A proline in a surface loop marked the binding site on ferrous iron transport protein A, a small bacterial protein involved in iron uptake. Beside it lay strands carrying isoleucine, valine, alanine and arginine, and the starting design, a helical minibinder of 78 residues, met this surface with its third and fourth helices.

Target sequence: MSLRTRTATQDVSLDQLATGEQARVRDVQGGRTLRTRLATFGFVPGAEVHVWHNMGVGPIIVQVHGTRVALGRGEAARIFVEVINGRRSHEDGEPERAA

Starting binder sequence: PSPLARLFYRKLLELIKGGKEERRKKLEEVKELFEKRLGSSEKVEEVFRIILEFIDNSDDFNAGDARVFFELLMEAAQ

Co-folded model of the target and the binder:
Amino acid sequence: MSLRTRTATQDVSLDQLATGEQARVRDVQGGRTLRTRLATFGFVPGAEVHVWHNMGVGPIIVQVHGTRVALGRGEAARIFVEVINGRRSHEDGEPERAA
Amino acid sequence: PSPLARLFYRKLLELIKGGKEERRKKLEEVKELFEKRLGSSEKVEEVFRIILEFIDNSDDFNAGDARVFFELLMEAAQ
Repeated sequence: MSLRTRTATQDVSLDQLATGEQARVRDVQGGRTLRTRLATFGFVPGAEVHVWHNMGVGPIIVQVHGTRVALGRGEAARIFVEVINGRRSHEDGEPERAA
Repeated sequence: PSPLARLFYRKLLELIKGGKEERRKKLEEVKELFEKRLGSSEKVEEVFRIILEFIDNSDDFNAGDARVFFELLMEAAQ
């Protein structure tokens, strides 16, 4: 269990979420270039994200707007989110959209 | 893991060395070999797109990156 937190209503950075957690983007910090790149992937305030893969090392795979993207850990640490639920994985609840 | 899976893991580790252009070329070769040996699918294509996009947007590529992408490829191929 390399990830620390998956509860509370506080904002945490995206890299701290575990595989299967869902969250809503609250803020994205960084310079203009980084914010623009992340916005192009859909990381804007209000967006819902689903963590598909986070091993604690290496990129974090997240789904946003129905598309999966890989974020470096530095980028993910700049995306502040509110956790919606812990471990509501892709298993049920909502079907995964086909690409 | 199978001998073929170990081969692909080693191929991804080779991306650690070199710059972005070398990584892109090597990834293309890995993709061609992967499709030849294990077939193509929408899931596999998506993973290779994700890897390529990561290479284009990152300054480096390390062993943790290779491990994560290896796991994604193996999952997509099942």

All complexes were modelled, and the outcomes drawn from them were predictions rather than measurements.

On binder helix 3, Glu46 formed a salt bridge with target Arg68, and Arg49 hydrogen bonded to that arginine's backbone. Binder Ile50 lay against target Arg68 and Ala70, and binder Phe54 and Phe69 both covered target Pro59 and Ala70. Helix 4 also reached target His53, Met55 and Ile61. Each mutant was made from, and compared with, the best binder so far, termed the incumbent.

## Mutant 1: position 54

Changing phenylalanine 54 to tyrosine gave a better predicted binder. The ring, on helix 3, stayed against target Pro59 and Ala70 and now also reached Gly72. Tyrosine probably preserved the flat aromatic face that suits a proline while its hydroxyl extended the side chain toward the neighbouring loop. The substitution was carried forward.

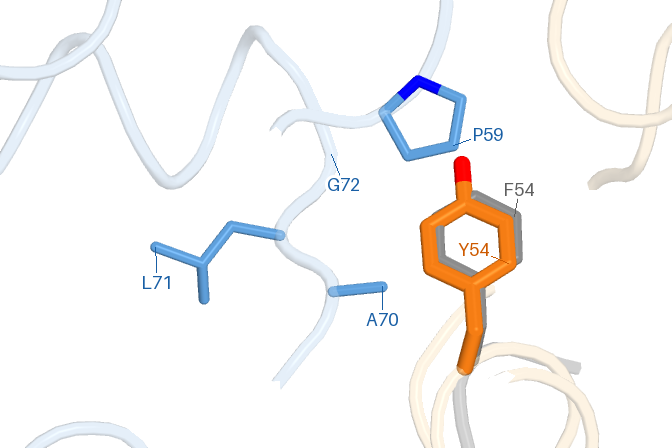
Phenylalanine 54 to tyrosine, with the old side chain in gray, the new one in orange, and target Pro59, Ala70, Leu71 and Gly72 in blue. These views use one predicted model apiece and draw its polar contacts as dashes; the text follows the consensus of the predictions, so the two can differ.

## Mutant 2: positions 69 and 71

With phenylalanine 69 changed to leucine and glutamate 71 to methionine, the mutant came out far behind in the prediction. In the incumbent, these helix 4 residues lay against target Pro59 and Ala70, and against target Met55, respectively. The mutant could not be placed reliably on the target, so its contacts were unknown. Loss of the ring beside the proline was a plausible cause, although the substitutions were not separated. Neither was kept.

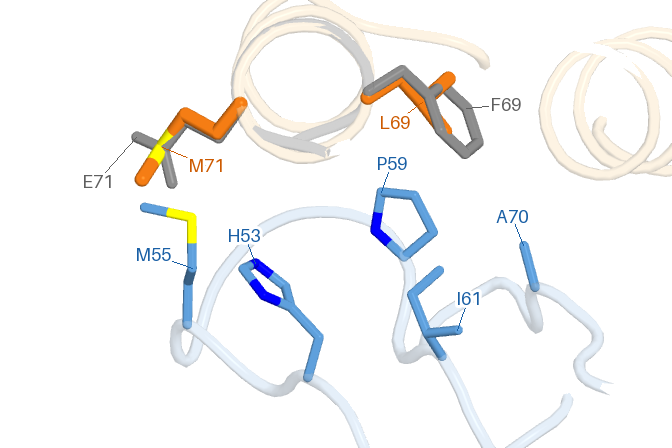
Phenylalanine 69 to leucine and glutamate 71 to methionine, overlaid on the incumbent's pose near target Met55, Pro59 and Ala70.

## Mutant 3: positions 10, 53, 58 and 68

Arginine 10 to asparagine, glutamate 53 to glutamine, serine 58 to histidine and valine 68 to threonine together scored above the incumbent. On helix 3, Gln53 settled against target Phe41 and Val69, which the glutamate had only grazed. In the following loop, His58 gained a hydrogen bond to target Glu75, where serine had made no lasting contact. Thr68 on helix 4 kept target Pro59 but gave up Met55 and Gly58, and position 10 on helix 1 stayed outside the interface. Binder Glu46 also came to rest against target Arg68.

A neutral amide may have suited the hydrophobic patch better than a carboxylate, and the histidine supplied a new polar link, but no single substitution could be credited. All four were carried forward.

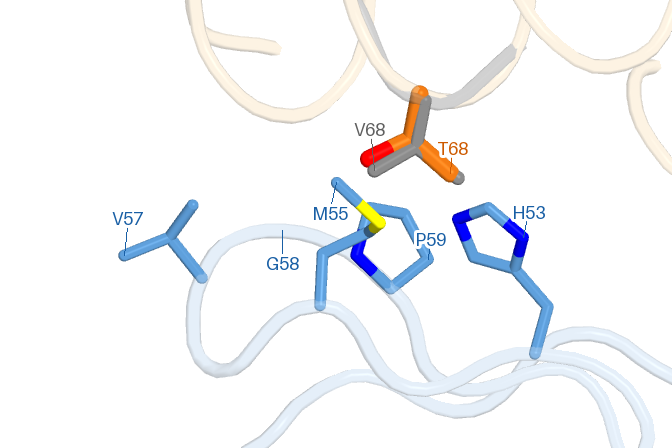
Valine 68 to threonine near target Met55, Gly58 and Pro59.

## Mutant 4: positions 57 and 64

The pairing of asparagine 57 to threonine with glycine 64 to tyrosine came out ahead in the prediction. Thr57 on helix 3 met target Arg37 and Phe41, as asparagine had. On helix 4, glycine had only brushed target Gly58 and Pro59, whereas Tyr64 lay against target Val57. Covering this hydrophobic loop residue may have helped, though the threonine could also have contributed. This mutant became the incumbent.

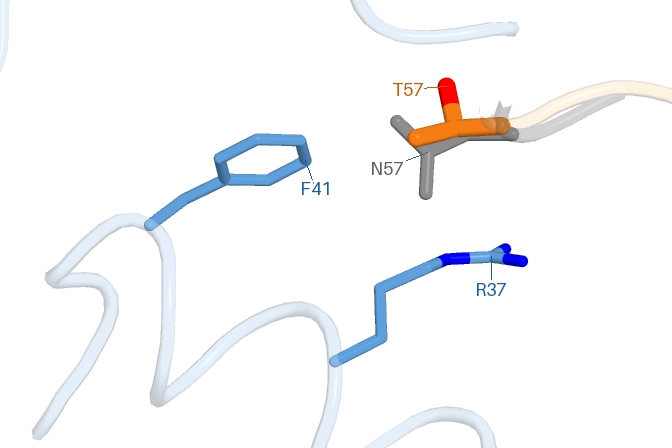
Asparagine 57 to threonine beside target Arg37 and Phe41.

## Mutant 5: positions 67 and 71

Arginine 67 to leucine with glutamate 71 to tyrosine scored about level with the incumbent. Both helix 4 positions still touched target Met55, which binder Thr68 now also reached, and Tyr71 added target His53. The extra contact in this region brought no evident benefit, and the incumbent was retained.

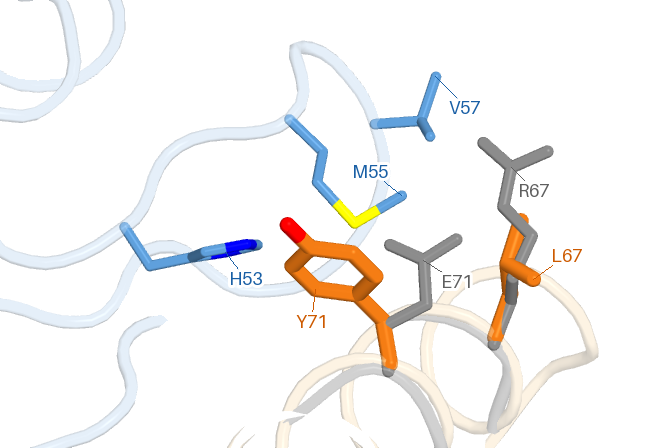
Arginine 67 to leucine and glutamate 71 to tyrosine near target His53, Met55 and Val57.

## Mutant 6: positions 38 and 71

Changing leucine 38 to phenylalanine and glutamate 71 to tyrosine left the prediction essentially unchanged. Position 38 on helix 2 had no persistent target contact in either form, while position 71 exchanged target Met55 for His53. Together with mutant 5, this suggested that position 71 accepted an acid or an aromatic ring about equally. Neither substitution was adopted.

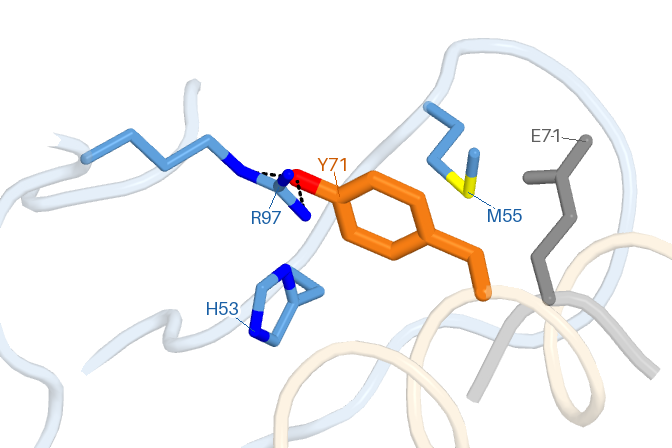
Glutamate 71 to tyrosine with target His53, Met55 and Arg97.

## Mutant 7: positions 65 and 75

Aspartate 65 to serine and glutamate 75 to lysine, both on helix 4, produced a comparable predicted binder. Ser65 touched target Pro59 as aspartate had, and binder position 75 remained outside the interface. The proline contact apparently did not require a negative charge at position 65. The incumbent stood.

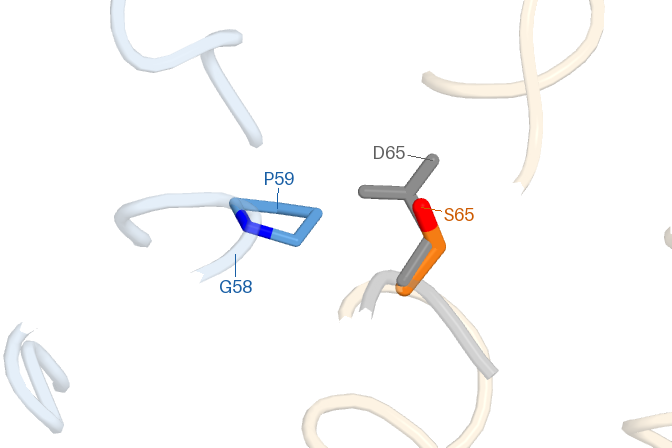
Aspartate 65 to serine beside target Gly58 and Pro59.

## Mutant 8: position 45

Glutamate 45 to leucine came out roughly even in the prediction. Although it sat on helix 3 next to the salt-bridging Glu46, neither side chain engaged the target consistently, so the leucine presumably had no target surface to cover. It was not kept.

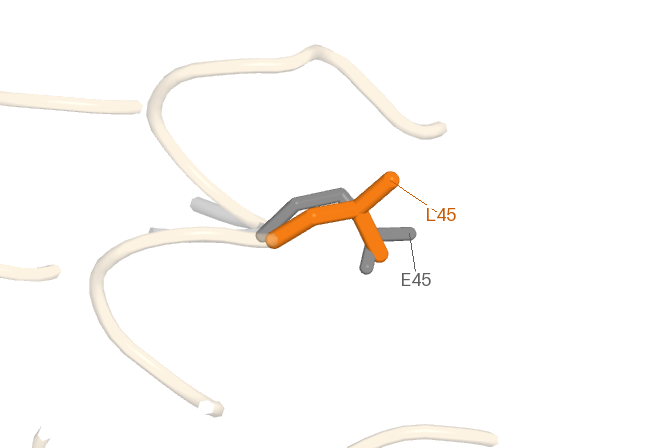
Glutamate 45 to leucine, with no target residue near enough to be drawn.

## Mutant 9: positions 46, 49, 53 and 65

A mutant combining glutamate 46 to lysine, arginine 49 to asparagine, glutamine 53 to arginine and aspartate 65 to glutamate scored far below the incumbent. Positions 46 and 49 lost their salt bridge and backbone hydrogen bond to target Arg68. The incumbent's Gln53 had touched target Phe41 and Val69 and hydrogen bonded to the Ala70 backbone, but Arg53 kept only Phe41. Glu65 remained on target Pro59.

Elsewhere, binder Ile50 and Leu72 lost target Ile61 and His53, respectively, while binder Tyr64 and Thr68 gained target Gly58 and Ile61. The likeliest explanation was the combined loss of polar links along the target strand, perhaps worsened by placing lysine near an arginine. The set was discarded.

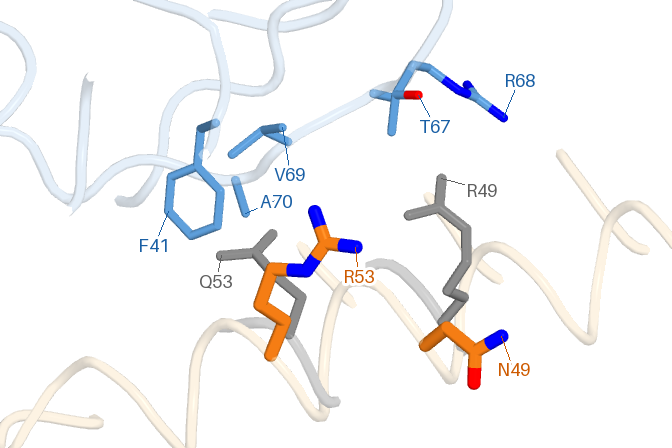
Glutamine 53 to arginine and arginine 49 to asparagine near target Phe41, Arg68, Val69 and Ala70.

## Mutant 10: positions 53 and 54

Glutamine 53 to tyrosine with tyrosine 54 to leucine made a much poorer predicted binder. No dependable arrangement of the complex emerged. Gln53 had bonded to the backbone of target Ala70, and Tyr54 had covered target Pro59 and Ala70. A bulky ring replacing the amide, a leucine replacing the flat ring, or both could have disturbed this fit. Neither was retained.

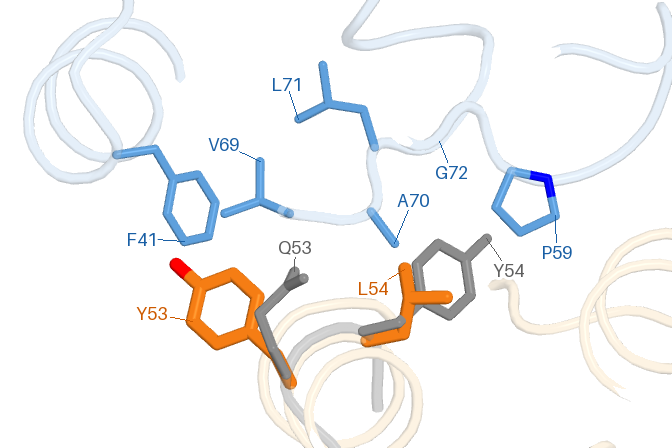
Glutamine 53 to tyrosine and tyrosine 54 to leucine, overlaid on the incumbent's pose near target Phe41, Pro59, Val69 and Ala70.

## Mutant 11: positions 64 and 67

When tyrosine 64 was changed to glycine and arginine 67 to leucine, the mutant came out behind in the prediction. Gly64 lost target Val57 and only skimmed Gly58 and Pro59. Leu67 no longer held target Met55, although binder Gln53 gained contact with target Ala70. Because Leu67 had been tolerated in mutant 5, removal of the tyrosine seemed the likelier cause. The incumbent was unchanged.

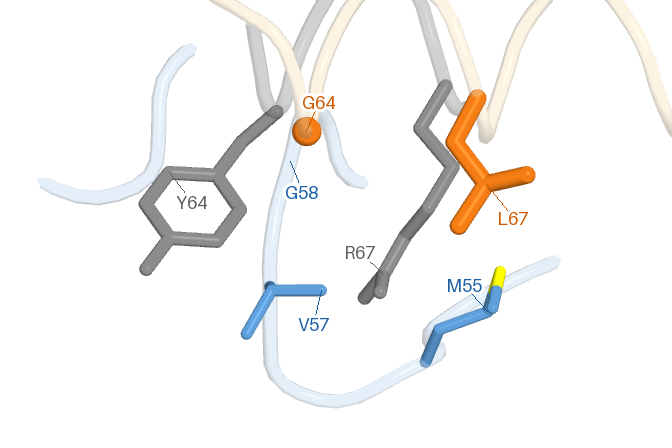
Tyrosine 64 to glycine and arginine 67 to leucine near target Met55, Val57 and Gly58.

## Mutant 12: positions 46, 50, 54 and 67

Glutamate 46 to arginine, isoleucine 50 to threonine, tyrosine 54 to histidine and arginine 67 to aspartate jointly scored far below the incumbent. The mutant's placement was too uncertain to assign contacts. The acid paired with target Arg68 had become a like charge, and the side chains covering target Ile61, Ala70 and Pro59 had become smaller and more polar. Position 67, formerly on target Met55, had also reversed charge. Any of these might have contributed, and none was kept.

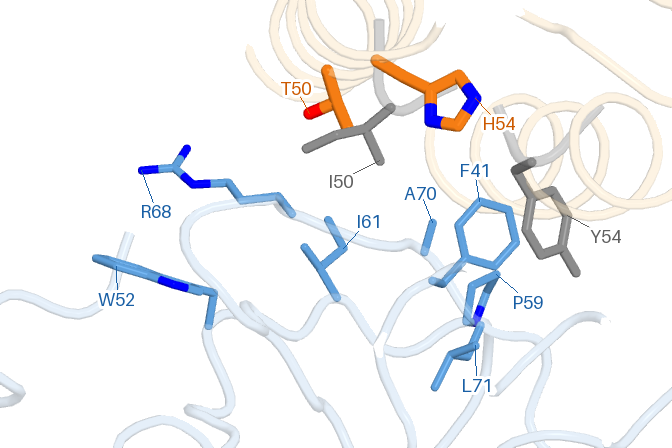
Isoleucine 50 to threonine and tyrosine 54 to histidine with target Pro59, Ile61, Arg68 and Ala70.

## Mutant 13: positions 58, 67, 69 and 72

The combination of histidine 58 to arginine, arginine 67 to phenylalanine, phenylalanine 69 to tyrosine and leucine 72 to phenylalanine fell far behind in the prediction. Arg58 formed a salt bridge with target Glu75 and touched Gly72, but lacked the histidine's hydrogen bond to that glycine's backbone. Phe67 lost target Met55, Tyr69 kept target Pro59 but lost Ala70, and Phe72 retained target His53 and Ile61.

Binder Arg49, Ile50 and Glu71 also lost contacts, while Gln53, Tyr54 and Thr68 gained others. This reshuffling suggested that the new rings on helix 4 had shifted the fit, and the added salt bridge evidently did not compensate. The mutant was set aside.

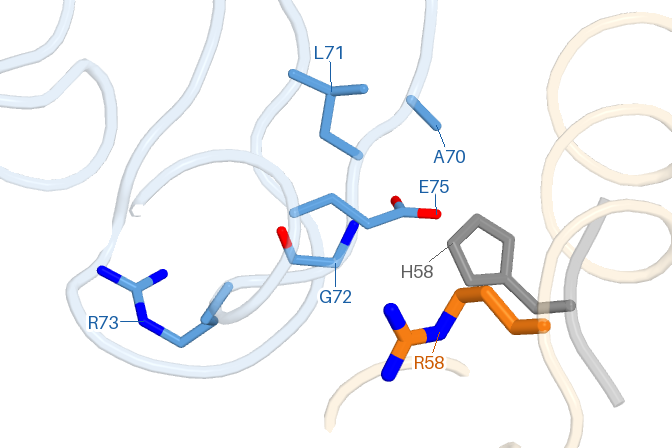
Histidine 58 to arginine near target Gly72, Arg73 and Glu75.

## Mutant 14: position 75

On its own, glutamate 75 to lysine scored on a par with the incumbent and was not adopted. Neither side chain made lasting contact with the target. Binder Arg49 lost its hydrogen bond to the backbone of target Arg68, a change the local contacts did not explain, which suggested that this bond alone was dispensable.

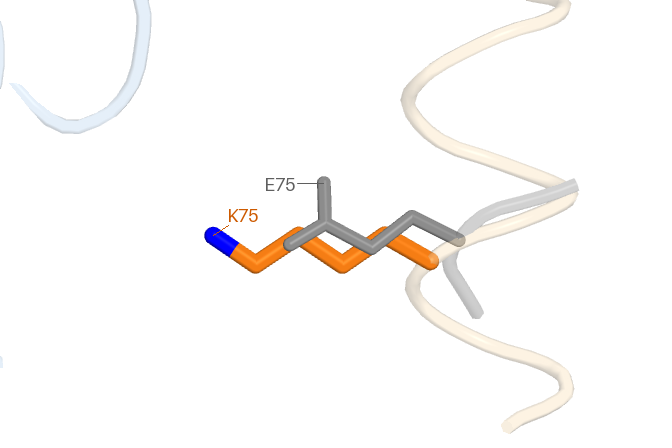
Binder glutamate 75 to lysine, with no target residue within drawing range.

## Mutant 15: positions 54 and 65

Changing tyrosine 54 to leucine and aspartate 65 to glutamate yielded a far poorer predicted binder. Leu54 kept target Ala70 but lost Pro59, which Glu65 still touched. Binder Phe69 and Leu72 also lost target Ala70 and Ile61, respectively. Leucine probably could not span the proline and alanine as a ring did, although Glu65, also present in mutant 9, could have shared responsibility. Both were dropped.

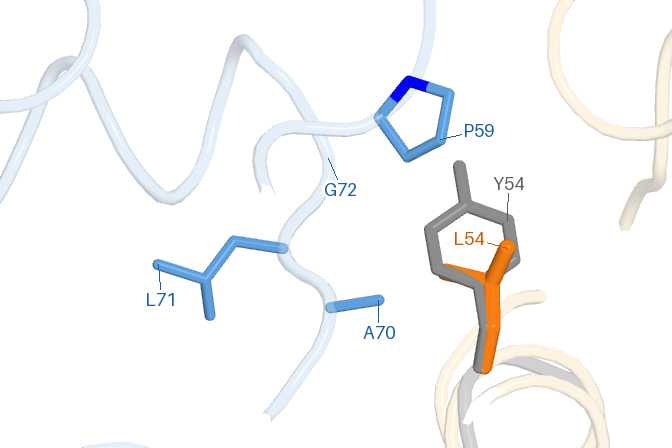
Tyrosine 54 to leucine beside target Pro59, Ala70, Leu71 and Gly72.

## Mutant 16: positions 47, 50, 65 and 71

Valine 47 to leucine, isoleucine 50 to methionine, aspartate 65 to isoleucine and glutamate 71 to threonine together came out far behind in the prediction. Val47 on helix 3 had been outside the interface, whereas Ile50 had lain on target Ile61, Arg68 and Ala70, Asp65 on target Pro59, and Glu71 on target Met55. Altered side-chain shapes may have spoiled the fit, but without a trustworthy model of the complex the cause remained unresolved. None was carried forward.

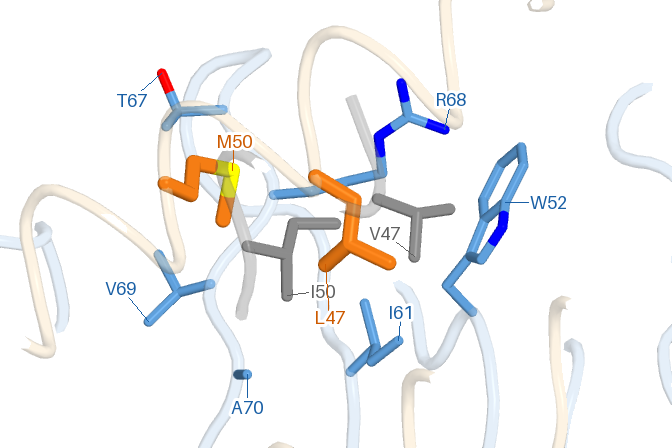
Isoleucine 50 to methionine and valine 47 to leucine near target Trp52, Ile61, Arg68 and Ala70.

## Mutant 17: positions 50 and 54

Isoleucine 50 to leucine with tyrosine 54 to isoleucine scored far below the incumbent. Leu50 kept target Ile61 and Ala70 but exchanged Arg68 for Val69, and Ile54 held target Ala70 without Pro59. Binder His58 lost its bond to the target Gly72 backbone, although binder Glu46 and Gln53 gained contact with target Arg68 and Ala70, respectively. As in mutant 15, an aliphatic residue at position 54 missed the proline, suggesting that hydrophobicity alone was insufficient. Neither substitution was kept.

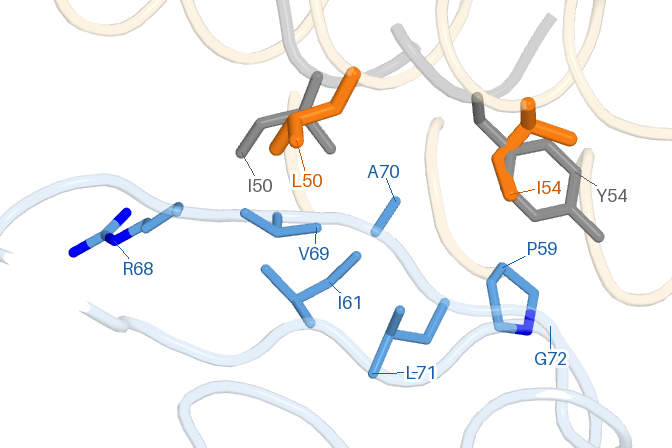
Isoleucine 50 to leucine and tyrosine 54 to isoleucine with target Pro59, Ile61, Arg68, Val69 and Ala70.

## The final design

Mutant 4 was the best design overall. It was a far better predicted binder than the starting design, with a confidently modelled interface, and it differed from the start by Asn10, Gln53, Tyr54, Thr57, His58, Tyr64 and Thr68.

Final binder sequence: PSPLARLFYNKLLELIKGGKEERRKKLEEVKELFEKRLGSSEKVEEVFRIILQYIDTHDDFNAYDARTFFELLMEAAQ

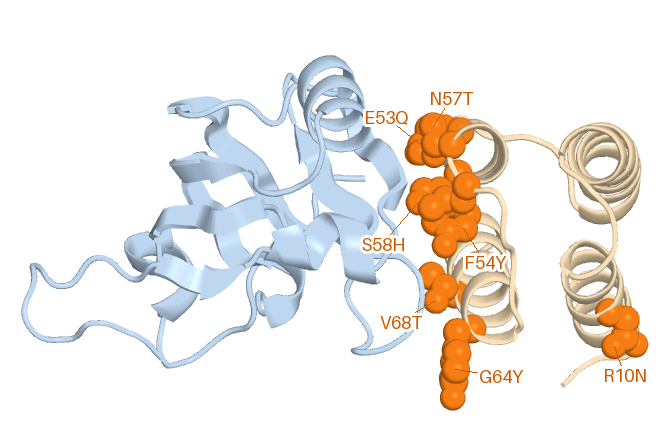
The whole final complex, with the target in pale blue, the binder in pale orange and the side chains that differ from the start as orange spheres.

## What the predictions favored

The predictions favored aromatic rings over target Pro59 and Ala70. Tyrosine at binder position 54 was the only gain traced to a single substitution, and phenylalanine at 69 covered the same pair. Isoleucine at 50 and leucine at 72 extended the hydrophobic contact to target Ile61, and tyrosine at 64 appeared to help by covering target Val57.

Around this centre, the favored designs matched the target's polar groups, with an acid at binder position 46 for target Arg68, a neutral amide at 53 for the Ala70 backbone, and histidine at 58 for target Gly72 and Glu75. Binder positions 38, 45 and 75 tolerated the substitutions tried, and serine at 65 and tyrosine at 71 appeared acceptable without offering a gain.

The predictions disfavored mutants that put leucine, isoleucine or histidine at 54, placed a positive charge at 46, enlarged Asp65, or replaced Ile50 or Phe69. Those substitutions always came with others, so their individual costs remained inferences. The best-supported course was to preserve the rings around the target proline and the polar links along the adjacent strand, then add contacts at the rim.